Researcher: This site asks a binder to cover exposed aromatic and aliphatic side chains while satisfying the polar groups beside them, including a serine hydroxyl and the backbone of a loop. The target is a metal-binding protein from Methanomicrobia, or possibly one domain of it, and the binder is a helical minibinder of 89 residues.

The target sequence is: MALHHVEKDYGKLEKELKELAKKNKVEIYPVSPDDIVVSEWVRWKCMFGCKGYGKHLSCPPYVPGPEDTRKLLKEYQKAYLVHFKGIPGMTELDPDRVPANWHAFLSGLILWIHNTVYELEQHAFYSGYYKALAFGAYPCYFCEECVAEQAKGVVDVSMKRECRHAEKVRTSMEAVGIDVFTTVRGQGLPIEVIPCRKNEYGKFMHSRFDSYGLLLIR

The starting binder is: QGYFAGFTDRQLGRRAVGAFRLLEALDPERNPELSREVEELGRIIDREAMKRKPAEMGVALAEAAADPEVSMTPAEAREDLRRAREAEQ

The predicted pose of the binder on its target:
């Protein structure tokens, strides 16, 4: 391939990304890829605590693990945390008392997150940053039932061809082993495990909290 | 088009969050019929929310969730469900 060295204007891109973020009612914050915390614990928590494990192409085991994520981050020079304010928490509720599809009441929030990070990535791509890569939050809920449920945990690139939303699907940071809480807190940005009010069954629920996506620029 | 199609994003977001909070407060073993009704209502509201512009609907949902007074009584849920079912027929 004939190589051309496109002169990068990260300042122009950042201004444009901030304008696009504002249009999508979110804020973005630059972060060094070196300050993004990756932890094996996050994958272990997902494996044993997440009902979505193995049910979405955007979730384990169909997505890279922590070690691959660490290698990926070393290839990038710029990153941005994408801040979604006030999104209700998906908290640790008693699984026997939470309906199986409770997140369906909040699908609009998840769609907002995924569309926003996709749009930011596409903008960077068409601005000449062809290796831009975005991460959302929560599983992909574009379909009522993901084709991944038939894969039985087998990672197969042909399953990606069967995805009805392949160009828009993005994984969460947690799914690939990023410790979002530690990363965000290390940047001095708002993120809390807010004690929720107990309901009449003595369980906590968060009234709201902050959620984050990520955009990597190379 | 359904009963919720004429709702503003704000109205829809408050109904979604209210239904969610009601469902979280219910014990499905003690209130199985109401729990099933609120789940159905939630799915109907969610189908409409998915048709809206994502950023505007997302903000409306987030604003409703930030308001601790947003709620839904069983009677309100059943009335919304009744009207939503009628609109689908």
């Amino acid at each position: 391939m004939a190589l051309h060295h496109v002169e990068k204007d990260y300042g122009k891109l950042e201004k444009e990304l901030k304008e696009l973020a504002k249009k999508n009612k979110v804020e973005i914050y630059p972060v060094s890829p070196d300050d993004i915390v990756v932890s094996e614990w996050v994958r272990w928590k997902c494996m044993f605590g997440c009902k979505g494990y193995g049910k979405h192409l955007s979730c384990p085991p169909y997505v890279p693990g922590p070690e691959d994520t660490r290698k990926l981050l070393k290839e990038y020079q710029k990153a941005y945390l994408v801040h979604f304010k006030g999104i209700p928490g998906m908290t640790e509720l008693d699984p026997d008392r939470v309906p199986a599809n409770w997140h369906a009441f909040l699908s609009g929030l998840i769609l907002w997150i995924h569309n926003t990070v996709y749009e930011l990535e596409q903008h960077a791509f068409y601005s000449g940053y062809y290796k831009a890569l975005a991460f959302g939050a929560y599983p992909c809920y574009f379909c009522e039932e993901c084709v991944a449920e038939q894969a039985k945990g087998v990672v197969d690139v042909s399953m990606k061809r069967e995805c009805r939303h392949a160009e828009k699907v993005r994984t969460s940071m947690e799914a690939v082993g990023i410790d979002v809480f530690t990363t965000v807190r290390g940047q001095g940005l708002p993120i809390e495990v807010i004690p929720c009010r107990k309901n009449e069954y003595g369980k906590f629920m968060h009234s709201r909290f902050d959620s984050y996506g990520l955009l990597l620029i190379r | 088009q359904g009963y919720f199609a004429g709702f503003t994003d704000r109205q829809l977001g408050r109904r979604a969050v209210g239904a969610f909070r009601l469902l979280e407060a219910l014990d499905p073993e003690r209130n199985p019929e109401l729990s099933r009704e609120v789940e159905e209502l939630g799915r109907i509201i969610d189908r409409e929310a998915m048709k809206r512009k994502p950023a505007e609907m997302g903000v409306a949902l987030a604003e409703a969730a930030a308001d601790p007074e947003v709620s839904m009584t069983p009677a309100e849920a059943r009335e919304d469900l009744r009207r939503a079912r009628e609109a689908e027929q």

How should I read the outcomes?

Modeller: As predictions, since every structure and binding outcome here is computed and none is measured. Each mutant is compared with the parent sequence, meaning the best binder up to that point.

Researcher: What does A19->L do in the binder's first helix?

Modeller: It is predicted to be damaging. A19 only grazes the target's F105, and the leucine mutant cannot be placed reliably on the target. Leucine would normally suit an aromatic neighbour, so there may be too little room for it.

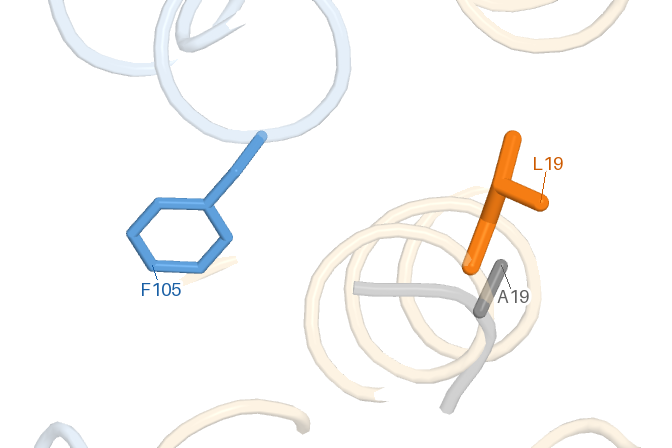
A19->L beside target F105, with the old side chain in gray, the new one in orange and target residues in blue. The close-ups each come from a single predicted structure, whose polar contacts are dashed; the description keeps to bonds found in a majority of the models.

Researcher: And A55->Y, in the third helix?

Modeller: That mutant is inferior by the score. A55 rests against the target's N24, while the tyrosine version has no dependable binding arrangement. A phenol ring may be too large for a spot that accepts a methyl group.

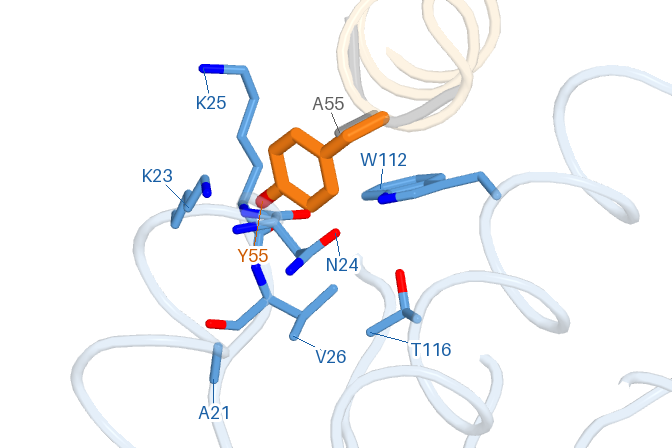
A55->Y laid onto the parent's pose, near target N24, K25 and W112.

Researcher: What about D46->Y/L61->I/A65->S?

Modeller: Together they are expected to hurt. In the second helix, D46 lies against target A104, F105 and S107, hydrogen bonding to the serine's side chain and backbone. In the third, L61 covers target G108 and L109, and A65 meets target P88. The mutant's placement is uncertain, and the loss cannot be assigned to any one mutation.

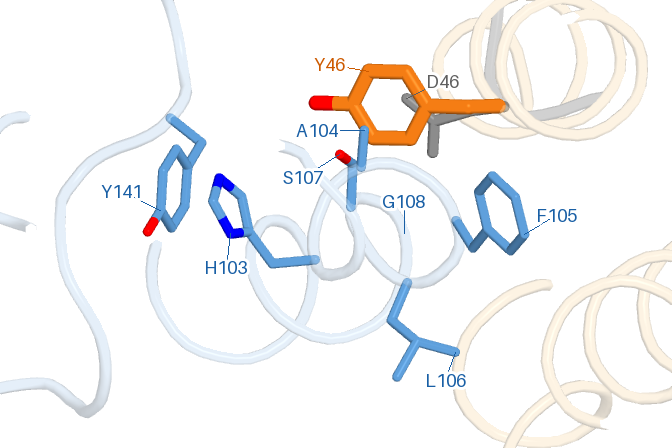
D46->Y laid onto the parent's pose, with target A104, F105 and S107.

Researcher: How does R43->Y fare in the second helix?

Modeller: It makes the design less likely to bind, by the model. R43 only brushes target N101 and F105, and no trustworthy pose emerges with tyrosine. Such faint contacts do not explain the result.

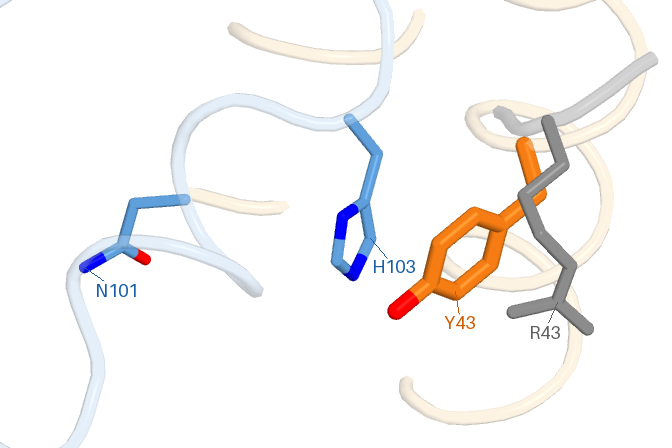
R43->Y with target N101 and H103.

Researcher: What happens with G58->F, in the third helix?

Modeller: It is predicted to be severely damaging. G58 sits lightly against target G108, L109 and W112. Glycine lets a helix approach another surface closely, so a phenyl ring probably forces the two apart, though the mutant gives no reliable structure to confirm that.

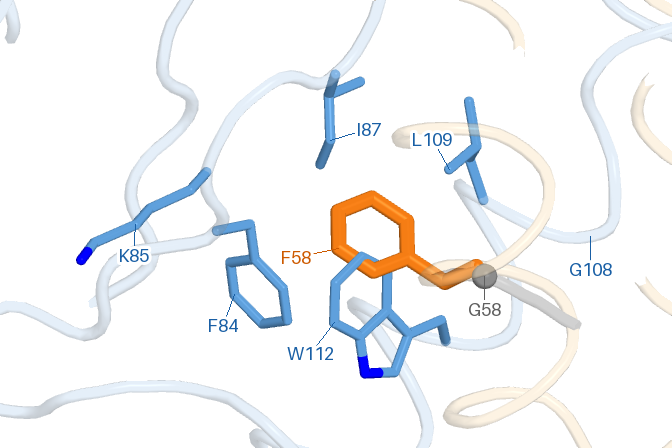
G58->F laid onto the parent's pose, among target G108, L109 and W112.

Researcher: And D46->H on its own?

Modeller: It is predicted to be tolerated, ranking about level, so the parent sequence keeps aspartate. Histidine still touches and hydrogen bonds to target S107, but gives up the backbone bond and the contacts with A104 and F105. Elsewhere, binder R47 gains a salt bridge to target E144, while binder E56 and A65 lose target K25 and P88, respectively. These changes may roughly cancel.

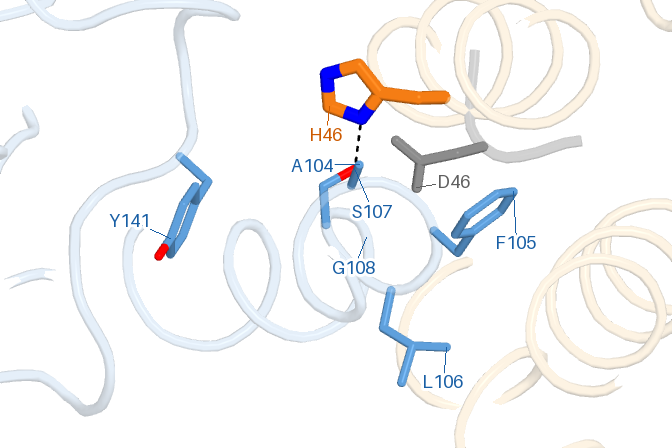
D46->H beside target A104, F105 and S107.

Researcher: What does P54->R do near the start of the third helix?

Modeller: It is expected to hurt badly. P54 nestles against target L111 and N115, and with arginine the binder finds no convincing position. A compact, nonpolar ring plausibly fits here and helps define the start of the helix, whereas arginine is long, flexible and charged.

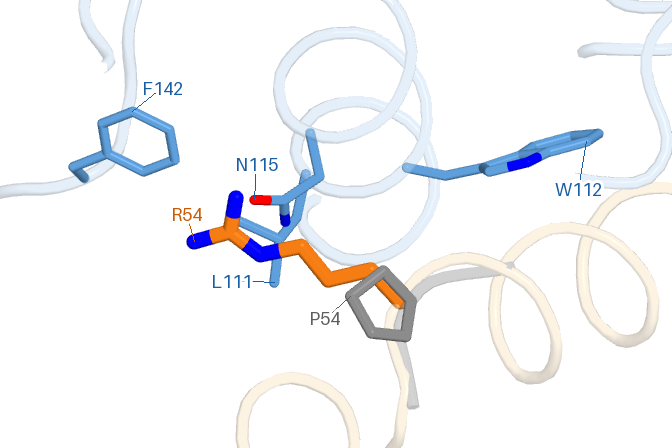
P54->R laid onto the parent's pose, with target L111, W112, N115 and F142.

Researcher: How about E24->V/D46->L/A66->N?

Modeller: By the score, this mutant is inferior. In the parent sequence, E24 in the first helix skims target L93, A66 in the third touches target R208, and D46 bonds to target S107. A leucine side chain cannot make those hydrogen bonds, which is one possible cause, but the pose is unresolved and the other mutations could contribute.

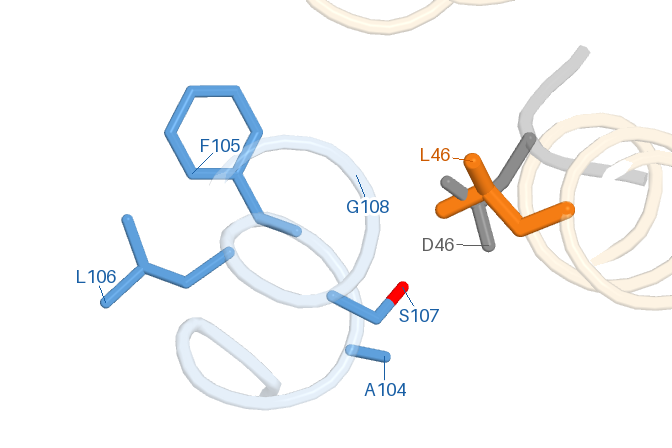
D46->L with target A104, F105, S107 and G108.

Researcher: And E39->M, in the second helix?

Modeller: Binding becomes less likely, by the model. E39 leans on target P99, and the methionine mutant has no well-defined placement. Methionine seems a reasonable partner for a proline ring, so that contact leaves the loss unexplained.

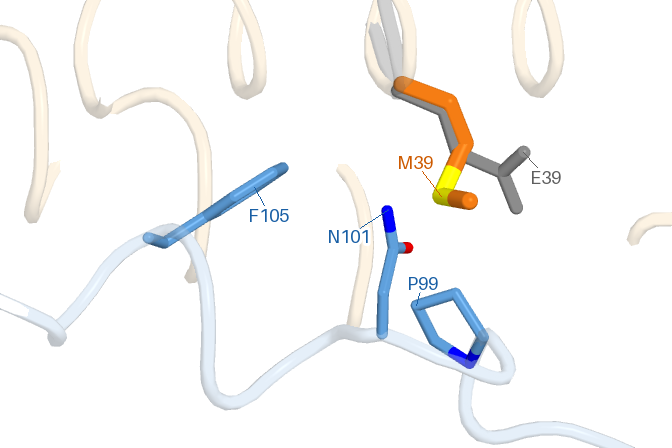
E39->M laid onto the parent's pose, near target P99, N101 and F105.

Researcher: What comes of F20->H, in the first helix?

Modeller: It is predicted to be advantageous, and this mutant becomes the parent sequence. Histidine lies against target W102 and F105 just as phenylalanine does, offering a smaller, more polar ring. Binder D46 loses its bond to the backbone of target S107, and binder E56 leaves target K25. The contacts give no clear reason for the gain.

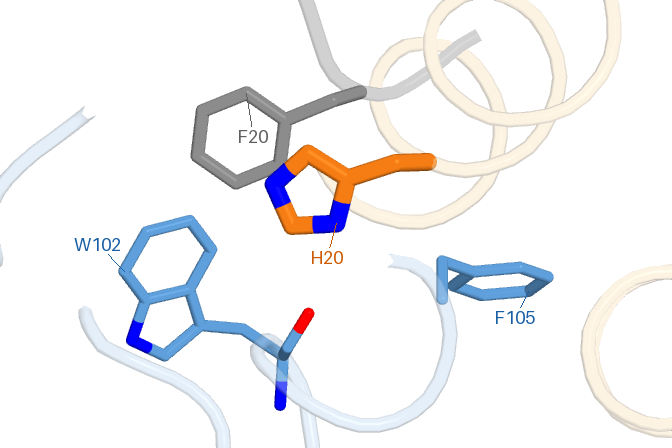
F20->H beside target W102 and F105.

Researcher: What about M50->R, in the second helix?

Modeller: That mutant is far superior by the score, and R50 is carried forward with H20. In the parent sequence, M50 touches target S107 and F142. Arginine instead lies along target L111 and hydrogen bonds to the backbone of Y141 and F142, while binder P54 loses its contact with L111. Arginine probably suits this boundary between helix and loop because its aliphatic stem can cover the leucine while its guanidinium group reaches backbone carbonyls.

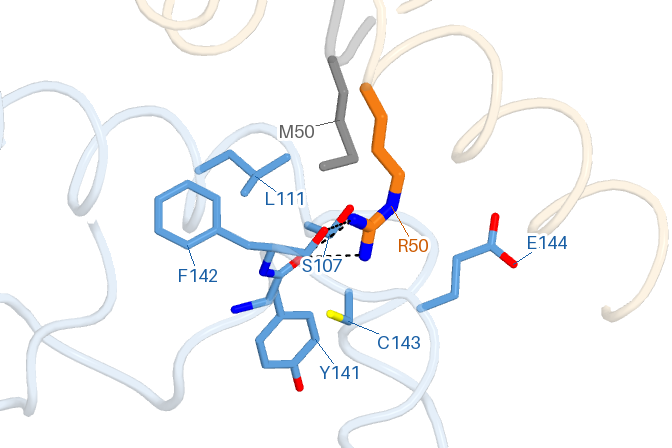
M50->R with target S107, L111, Y141 and F142.

Researcher: How does A19->G/D46->R/S71->Y compare?

Modeller: The model makes it much less likely to bind. Neither A19 nor the loop residue S71 has a lasting target contact in this parent sequence, whereas D46 touches target A104 and bonds to S107. The mutant has no credible pose. Arginine at 46 might repel the binder's nearby R50, and glycine might loosen the first helix, but the effects cannot be separated.

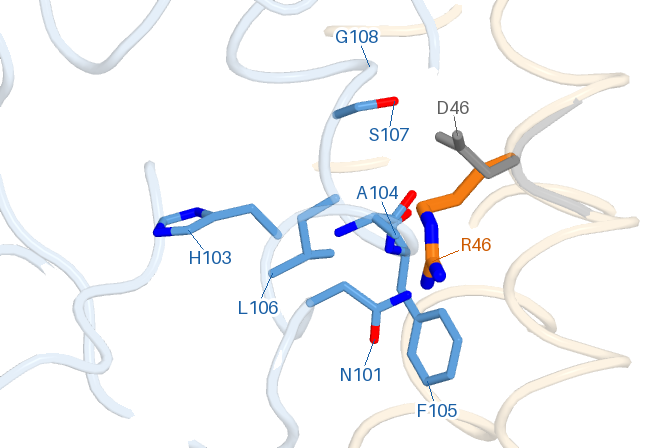
D46->R laid onto the parent's pose, near target A104, F105 and S107.

Researcher: And D46->W alone?

Modeller: It is predicted to be strongly damaging. Tryptophan retains the contact with target A104 and a hydrogen bond to S107, and adds packing against S107 and E144. However, binder R50 loses target L111 and its bond to the Y141 backbone. The bulky indole seems to disturb the arginine one helical turn away, so keeping the serine bond is not enough.

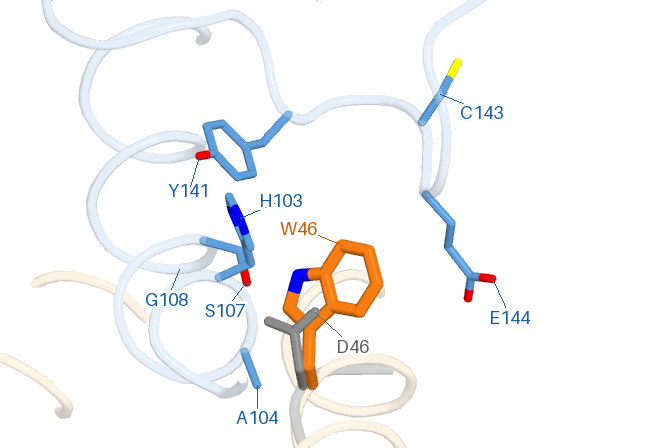
D46->W among target A104, S107, Y141 and E144.

Researcher: What does A66->D do?

Modeller: It is expected to hurt. A66 has no persistent target contact in this parent sequence, while aspartate meets target R208 and forms a salt bridge. Binder D46 also gains target F105 and the S107 backbone bond, and binder R50 gains a bond to S107. These additions do not account for a loss, although an exposed salt bridge may not repay the cost of removing water from its charges.

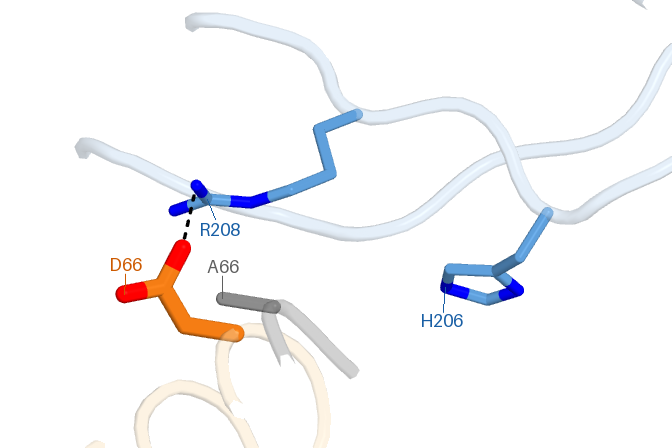
A66->D with target H206 and R208.

Researcher: What about H20->F/L23->Y/E39->K?

Modeller: This combination is expected to help, and it becomes the parent sequence. The binder shifts on the target. The restored F20 keeps target W102 and F105 and adds H206. Also in the first helix, Y23 meets target N101 and F105, where leucine meets P99. Position 39 trades a glancing contact with target P99 for one with F105.

Binder A19 and D46 now rest against F105 too, and D46 regains the target S107 backbone bond while leaving A104. Fuller enclosure of F105 may explain the gain, but no single mutation can take the credit, and it does not follow that phenylalanine alone beats histidine at 20.

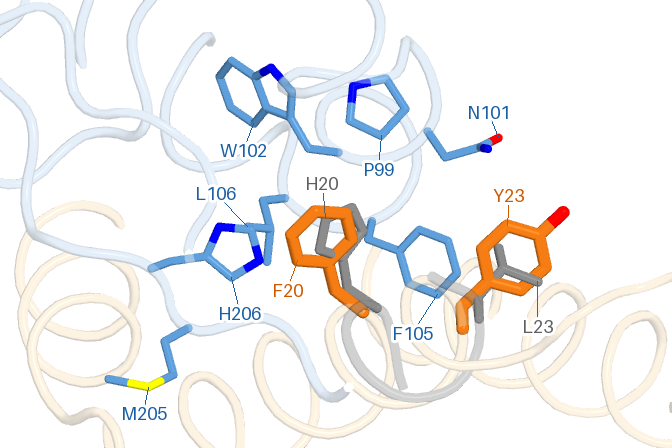
H20->F/L23->Y with target P99, N101, W102, F105 and H206.

Researcher: And A16->L/F20->M/R50->W?

Modeller: By the score, it is far inferior. A16, in the first helix, lies just within reach of target F105 and L106. F20 sits against target W102, F105 and H206, and R50 covers target L111 while bonding to S107 and the backbone of Y141 and F142. Tryptophan is unlikely to reproduce that network, but the mutant's position is uncertain, and added bulk at 16 or the missing ring at 20 could also matter.

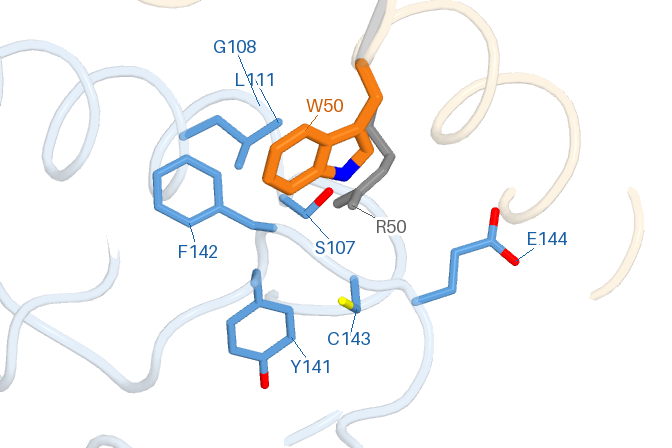
R50->W laid onto the parent's pose, with target S107, L111, Y141 and F142.

Researcher: Which design ranks highest overall?

Modeller: The one carrying L23->Y/E39->K/M50->R relative to the start, with phenylalanine back at 20. It is far superior to the starting binder by the score, and its interface is predicted with confidence.

Its sequence is: QGYFAGFTDRQLGRRAVGAFRLYEALDPERNPELSREVKELGRIIDREARKRKPAEMGVALAEAAADPEVSMTPAEAREDLRRAREAEQ

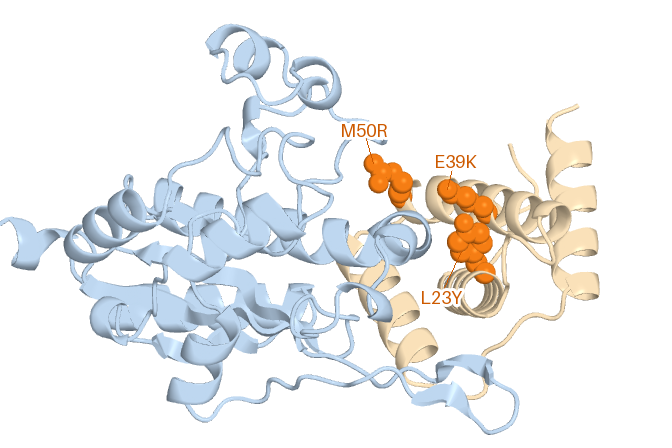
The whole final complex, with the target in pale blue, the binder in pale orange and side chains that differ from the start as orange spheres.

Researcher: So what does this target want from a binder?

Modeller: The predictions favor arginine at binder position 50, the clearest single gain, spanning target L111, S107 and the backbone of Y141 and F142. Beside it, they favor a modestly sized hydrogen-bonding partner for S107 at 46. Aspartate serves, and histidine is tolerated in the starting background. In the first helix, they favor rings around target W102 and F105: histidine or phenylalanine at 20, and tyrosine at 23, supported only together with F20 and K39.

The third helix lies close to the target, with binder P54 against N115, A55 against N24, V59 against K25 and W112, and L61 over G108 and L109. The predictions favor keeping proline at 54 and small residues at 19, 55 and 58. They disfavor tryptophan at 46, tyrosine at 43, methionine at 39 and aspartate at 66, and they caution that an added contact, even a salt bridge, need not improve predicted binding.